Side-chain replacements in a nanobody designed against NrdR

The starting design is a 121-residue nanobody set against the ATP-cone domain of the transcriptional repressor NrdR from Xylella fastidiosa. Its CDR3 loop lies across the target's helices, while CDR2 faces the neighboring strands. All structures and binding effects described here are computed, and none has been measured.

Target sequence: PVIIKKDGGREAFDGRKLRTSFDRALQKRPVAEERIEMAMRAVIHRLRMAGEREVPSIVVGECVMAELRKLDHVGYVRFASVYRSFQDVAD

Starting design: QWQLVESGGGLVQAGGSLRLSCTASGFTVSNYWMGWYRQTAGNEREWVAWINPGGGLVYADSVKGRFTISRDNAKNTVYLQMNSLKPEDTAVYYCAASDVDDDFYGATFLWGQGTPVTVSS

The two are predicted to dock like this:
Amino acid sequence: PVIIKKDGGREAFDGRKLRTSFDRALQKRPVAEERIEMAMRAVIHRLRMAGEREVPSIVVGECVMAELRKLDHVGYVRFASVYRSFQDVAD
Amino acid sequence: QWQLVESGGGLVQAGGSLRLSCTASGFTVSNYWMGWYRQTAGNEREWVAWINPGGGLVYADSVKGRFTISRDNAKNTVYLQMNSLKPEDTAVYYCAASDVDDDFYGATFLWGQGTPVTVSS
Repeated sequence: PVIIKKDGGREAFDGRKLRTSFDRALQKRPVAEERIEMAMRAVIHRLRMAGEREVPSIVVGECVMAELRKLDHVGYVRFASVYRSFQDVAD
Repeated sequence: QWQLVESGGGLVQAGGSLRLSCTASGFTVSNYWMGWYRQTAGNEREWVAWINPGGGLVYADSVKGRFTISRDNAKNTVYLQMNSLKPEDTAVYYCAASDVDDDFYGATFLWGQGTPVTVSS
């Protein structure tokens, strides 16, 4: 799918960016490589099943956050804190 | 305190139109992705339409040509104009706000409480 970015740009879905997102969230966390690879495939599968030609970047982000929560709670909380503005309201 | 409040839901016949409103407080809608999701019983929420800070619009394929998202910055409000409604559009519609760092895939969301829409045949 084509990804619609916050800055107005468009890009093809990028598997390297997907991997980098997980790597950043799980830096120094004891999560096996196989689990990360499975999570990445789950994100890709979910995007394919939805079948949308254009997808907002935040929808891809939603999928990533769901998988991170399954993999490692500490990594999930740390990565979610990058987007703290809504966290402050909720909690 | 950051909040989203939806309004405008109701009962409408197939082929009809309805306009949903979402008013934000605590933040400026033009700085964030603003959008609409919908949810039927027993299913996950699915996104319907989004507007980004630059004014870019994204629609799910199932609603393209029938729904229009718009933003009124003076009222800090986002609208979803729904035309040519079908029974399968029946759902609870949720306003959402989201932020993302375009260098990575990741996002957090603020949700409204929802406004139900029923489209009768």

Numbering runs sequentially along each chain and follows no antibody scheme. Target residues are always labelled as such, and all others belong to the nanobody. W33, W47 and W50 cover the surface around target P56, I58 and V59. D99 forms a salt bridge with target K6, F104 and Y105 lie along the helix bearing target S21, and W2, Y32, A97 and L110 gather around target F86. Each mutant is made from and compared with the parent, meaning the best design so far.

G56T replaces a CDR2 glycine that has no lasting contact with the target. This variant is predicted to gain affinity. The threonine grazes target I4 and G8, and T108 now meets target F86. A small side chain may fill spare room at the edge of the interface, though such light contact is only a partial explanation. G56T is carried forward.

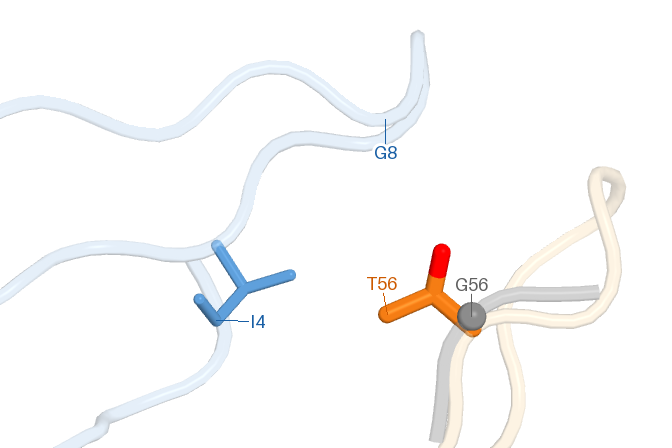
G56T is shown with the old residue in gray, the new side chain in orange, and target I4 and G8 in blue. In every panel, a dashed line is a polar contact in that particular model; only those that persist from model to model count as bonds in the text.

A97F changes a CDR3 alanine that rests against target F86. The mutation is predicted to compromise affinity severely, and the parent stays. The phenylalanine finds no stable partner on the target, while Y32 loses target F86, V58 loses target E54 and D101 loses target Y83. The ring is probably too large for a space that suits a methyl group.

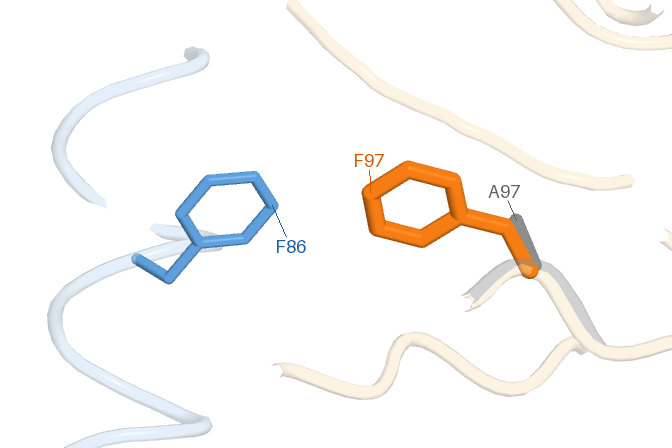
A97F is shown beside target F86, with the old binder laid onto the new pose.

G54A/G106L replaces two glycines: G54 in CDR2 has no regular target partner, and G106 in CDR3 only brushes target G61, M65, F79 and Y83. For predicted binding, the pair is beneficial. A54 touches target D7, and L106 settles against target S21, R24 and F79. Leucine plausibly buries surface that glycine leaves open, although the two replacements cannot be judged separately here. Both join G56T in the parent.

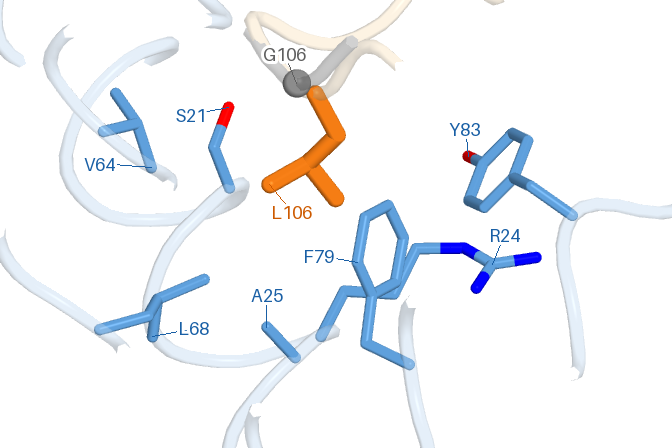
G106L is shown among target S21, R24, A25, F79 and Y83.

L106Q/L110Y alters that leucine, next to target S21, R24 and F79, along with a leucine touching target F86. The modelled interface binds far worse, and the mutant is dropped. Q106 keeps only target F79, Y110 makes no consistent contact, and Y32 and A97 both part from target F86. Added polarity at 106, added bulk at 110, or both could be responsible.

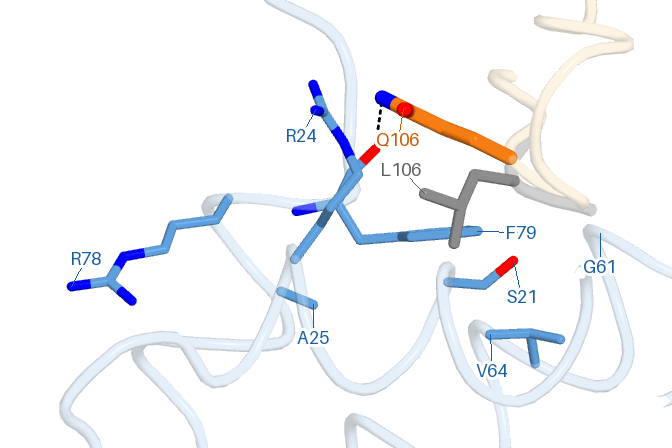
L106Q is shown with target S21, R24, A25 and F79.

A54K/D102S changes the alanine beside target D7 and a CDR3 aspartate that lies against target K5 and K6, hydrogen bonding to the backbone of target K6 and D7. The change hurts predicted binding and is not kept. K54 reaches target D7 and G8, and N31 gains a backbone hydrogen bond to target K6, but S102 retains only its backbone bond to target K17. Serine may be too short to hold the target loop as aspartate does.

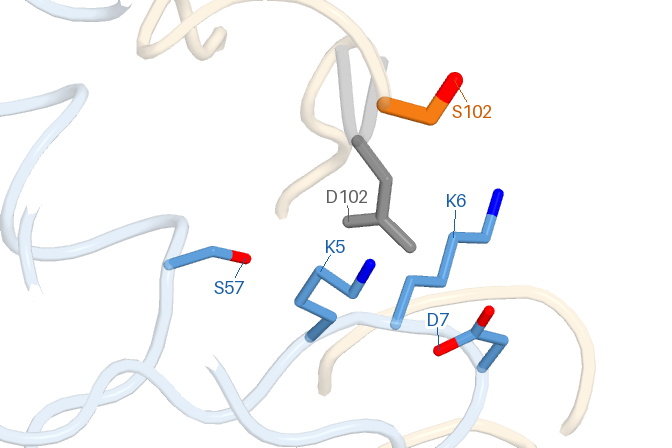
D102S is shown with target K5, K6, D7 and S57.

V58Y replaces a CDR2 valine lying on the strand residues I4, E54 and P56 of the target. The variant is expected to lose affinity, so valine stays. Tyrosine keeps target I4 and P56 but lets go of target E54. Despite some new contacts elsewhere, W33 loses target I4 and K5, and Y37 loses its hydrogen bond to target E62. The larger ring seems to unsettle the surrounding fit.

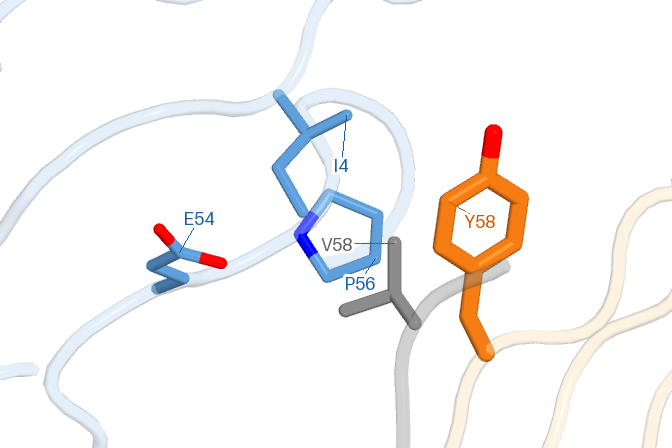
V58Y is shown with target I4, E54 and P56.

F104Q/Y105K exchanges two CDR3 aromatics. F104 leans on target T20, S21 and R24, while Y105 sits among target F13, K17, L18 and V60 and hydrogen bonds to the backbone of target D14. The double mutation is predicted to compromise affinity greatly and is discarded. The mutant cannot be placed reliably on the target, so its contacts are unknown. Flexible polar side chains are presumably poor substitutes for rings on this partly hydrophobic surface.

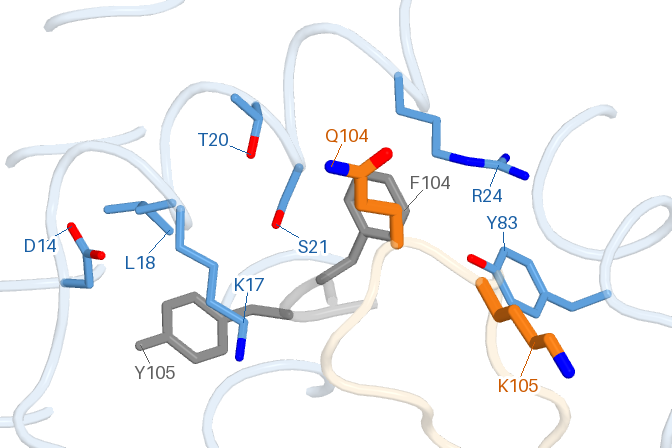
F104Q/Y105K is laid onto the parent's pose, near target D14, K17, L18, T20, S21 and R24.

A97S/D102R changes the alanine against target F86 and the aspartate that holds the target's K5 to D7 segment. For computed binding, the combination is strongly detrimental, and the parent stands. S97 slips away from target F86, and R102 merely skims target K17. A long positive side chain may be unwelcome among the target's lysines, and serine is a less natural partner than alanine for a phenyl ring.

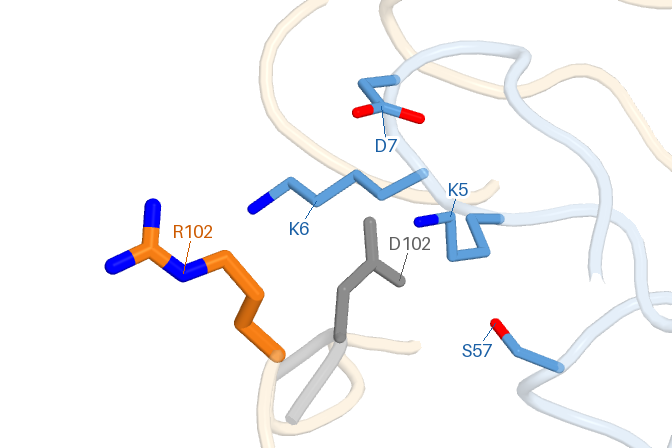
D102R is shown with target K5, K6, D7 and S57.

Y32F/L110Y alters a CDR1 residue and a CDR3 residue that both touch target F86. This interface is predicted to bind worse, and neither replacement is kept. Y110 contacts target Y83 and F86, but F32 and A97 lose target F86, and W2 loses target S85. As with L106Q/L110Y, a tyrosine at 110 may be crowding out its neighbors.

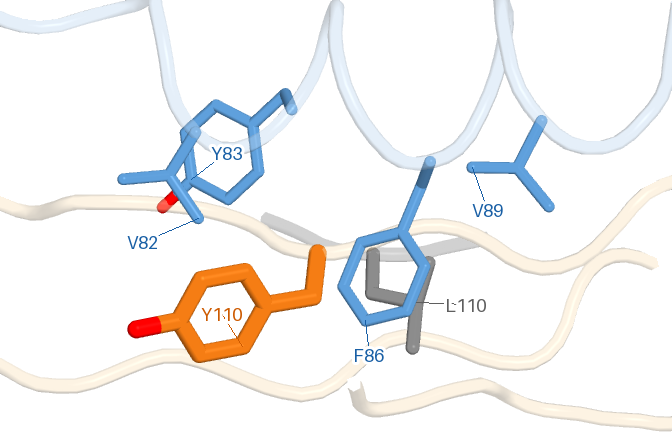
L110Y is shown with target V82, Y83, F86 and V89.

Y32L/Y59V replaces the same tyrosine at target F86 and a CDR2 tyrosine in glancing contact with target E52. The change is about neutral for predicted binding, so the parent remains. L32 touches target F86 and V89, V59 has no lasting contact, and W2 again loses target S85. Leucine appears able to supply the hydrophobic contact at 32 without a ring.

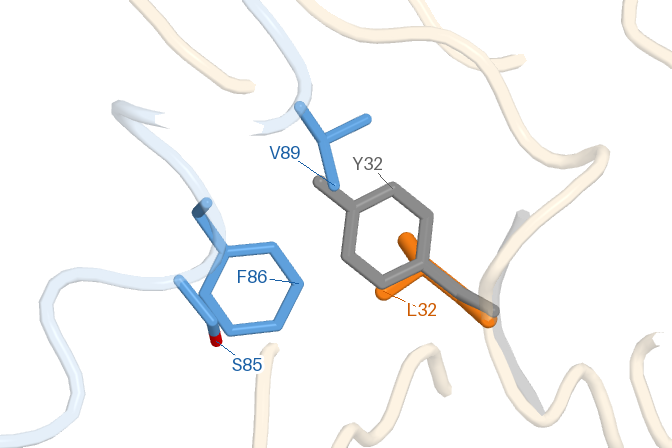
Y32L is shown with target S85, F86 and V89.

A54T/Y105V changes the alanine at target D7 and the tyrosine lodged among target F13, K17, L18 and V60. The variant is expected to lose a great deal of affinity and is set aside. T54 still meets target D7, but the pose shifts: V105 lies by target S21 and F79, while F104 moves onto target I3, F13 and K17. This suggests that valine, lacking tyrosine's reach and hydroxyl, leaves a vacancy that the neighboring ring partly fills.

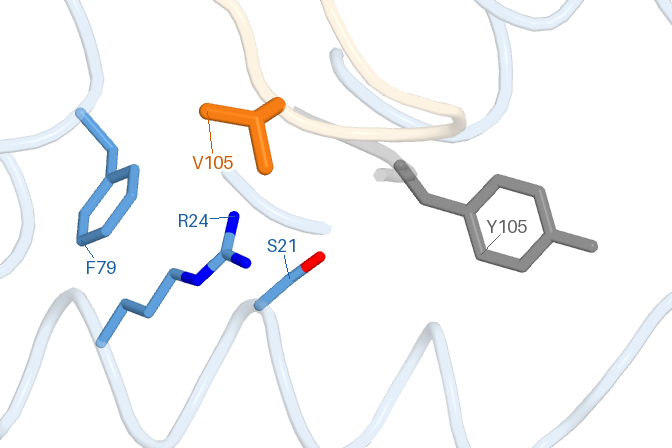
Y105V is shown with target S21, R24 and F79, with the old binder laid onto the new pose.

T56Y/T108E replaces threonines that, in the parent, touch target I4 and Y83 respectively. For modelled binding, the pair is detrimental, and both threonines stay. Y56 keeps target I4 and adds hydrogen bonds to target R10 and E54, while E108 lies against target A80 and Y83. These contacts do not explain the loss, though partly burying a charge could carry a cost.

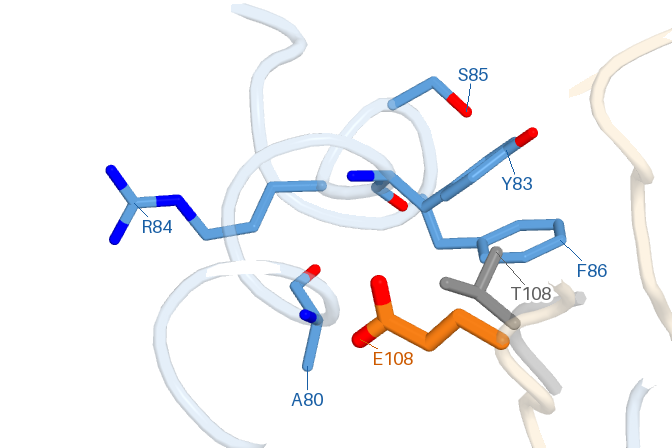
T108E is shown with target A80, Y83, R84 and F86.

L106N/T108S changes the leucine at target S21, R24 and F79 and the threonine at target Y83. The computed interface binds worse, and the parent is retained. N106 touches target F79 and Y83, S108 only brushes target R84, F86 and Q87, and F104 trades target T20 for target F79 and Y83. Like glutamine, asparagine at 106 gives up target S21 and R24, hinting that this site prefers a nonpolar side chain.

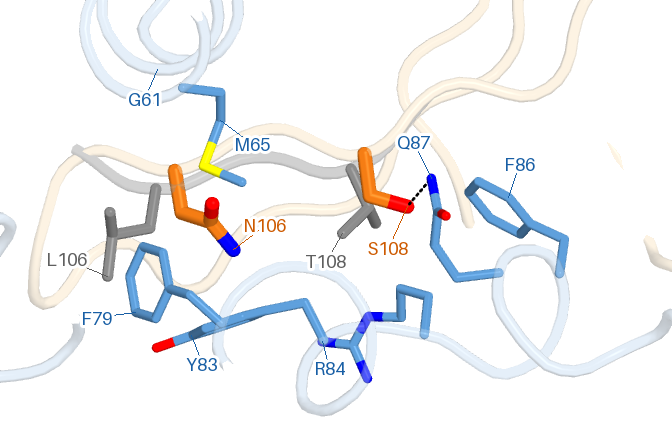
L106N/T108S is shown with target F79, Y83, R84, F86 and Q87.

S98I replaces a small CDR3 residue that sits against target I58. The interface is predicted to bind far worse, so serine stays. No dependable pose emerges to show why. Although a hydrophobic neighbor might seem to invite isoleucine, there is probably too little room for its branched side chain.

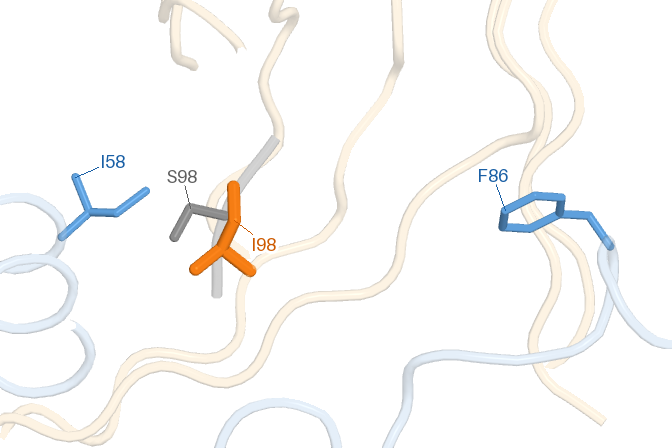
S98I is shown with target I58 and F86.

A54K/V100I changes the alanine beside target D7 and a CDR3 valine on target I58. The change helps predicted binding, and both replacements enter the parent. K54 contacts target D7 and G8, and I100 spans target K6, S57 and I58, although T108 loses target Y83. Isoleucine's extra carbon may fill a gap, and lysine may suit the nearby acidic residue. Because A54K is accommodated here, D102S looks the likelier cause of the loss with A54K/D102S.

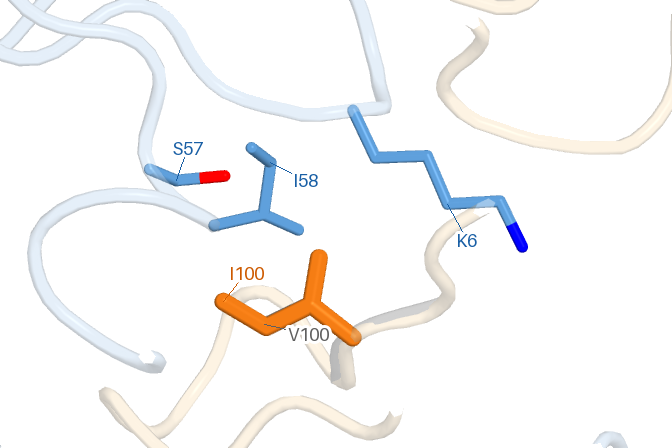
V100I is shown with target K6, S57 and I58.

D103Y replaces a CDR3 aspartate that only grazes target K17. The variant is predicted to lose affinity heavily and is not kept. In a shifted pose, Y103 meets target I3, F13 and K17 and forms the hydrogen bonds to target D14 and S21 that Y105 makes in the parent. Y105 moves to target R24, and W2 and Y32 lose target F86. The new tyrosine apparently competes for Y105's site and pulls the loop out of register.

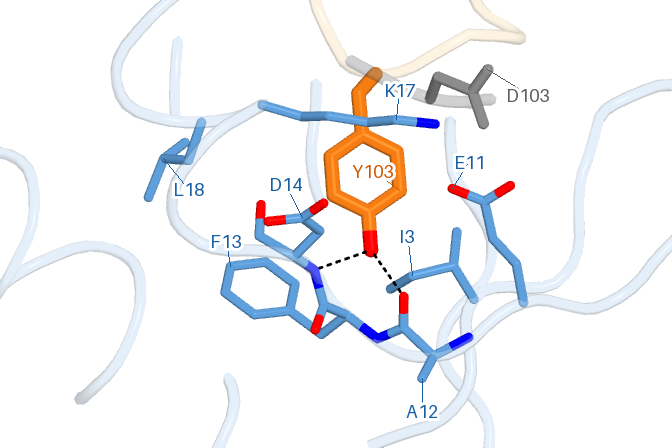
D103Y is shown with target I3, F13, D14 and K17, with the old binder laid onto the new pose.

The best design of the series carries G54K/G56T/V100I/G106L relative to the start. It is predicted to bind far better than the starting design, and its interface is modelled with confidence.

Final design: QWQLVESGGGLVQAGGSLRLSCTASGFTVSNYWMGWYRQTAGNEREWVAWINPKGTLVYADSVKGRFTISRDNAKNTVYLQMNSLKPEDTAVYYCAASDIDDDFYLATFLWGQGTPVTVSS

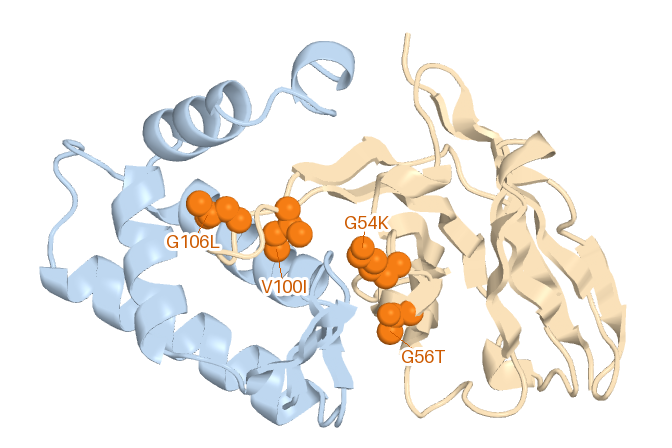
The whole final complex is shown with the target in pale blue, the nanobody in pale orange, and the side chains that differ from the start as orange spheres.

Against this target, the predictions favor a CDR3 that covers the helices with aromatic and aliphatic side chains: tyrosine at 105 reaching toward target F13 and L18, phenylalanine at 104 beside it, and leucine at 106 between target R24 and F79. Around target I58, they favor a small serine at 98 near W33 and W50. Along target I4 to G8, they favor threonine at 56, a hydrogen-bonding aspartate at 102, and lysine at 54 paired with isoleucine at 100. Target F86 is best served by alanine at 97, leucine at 110, and tyrosine or leucine at 32. Several of these preferences rest on paired replacements and are therefore less certain.

The predictions disfavor extra bulk at 58, 97, 98 and probably 110, polar amides at 106, serine or arginine at 102, and a competing tyrosine at 103. Overall, they reward modest additions that fill open space while leaving CDR3 in its existing register.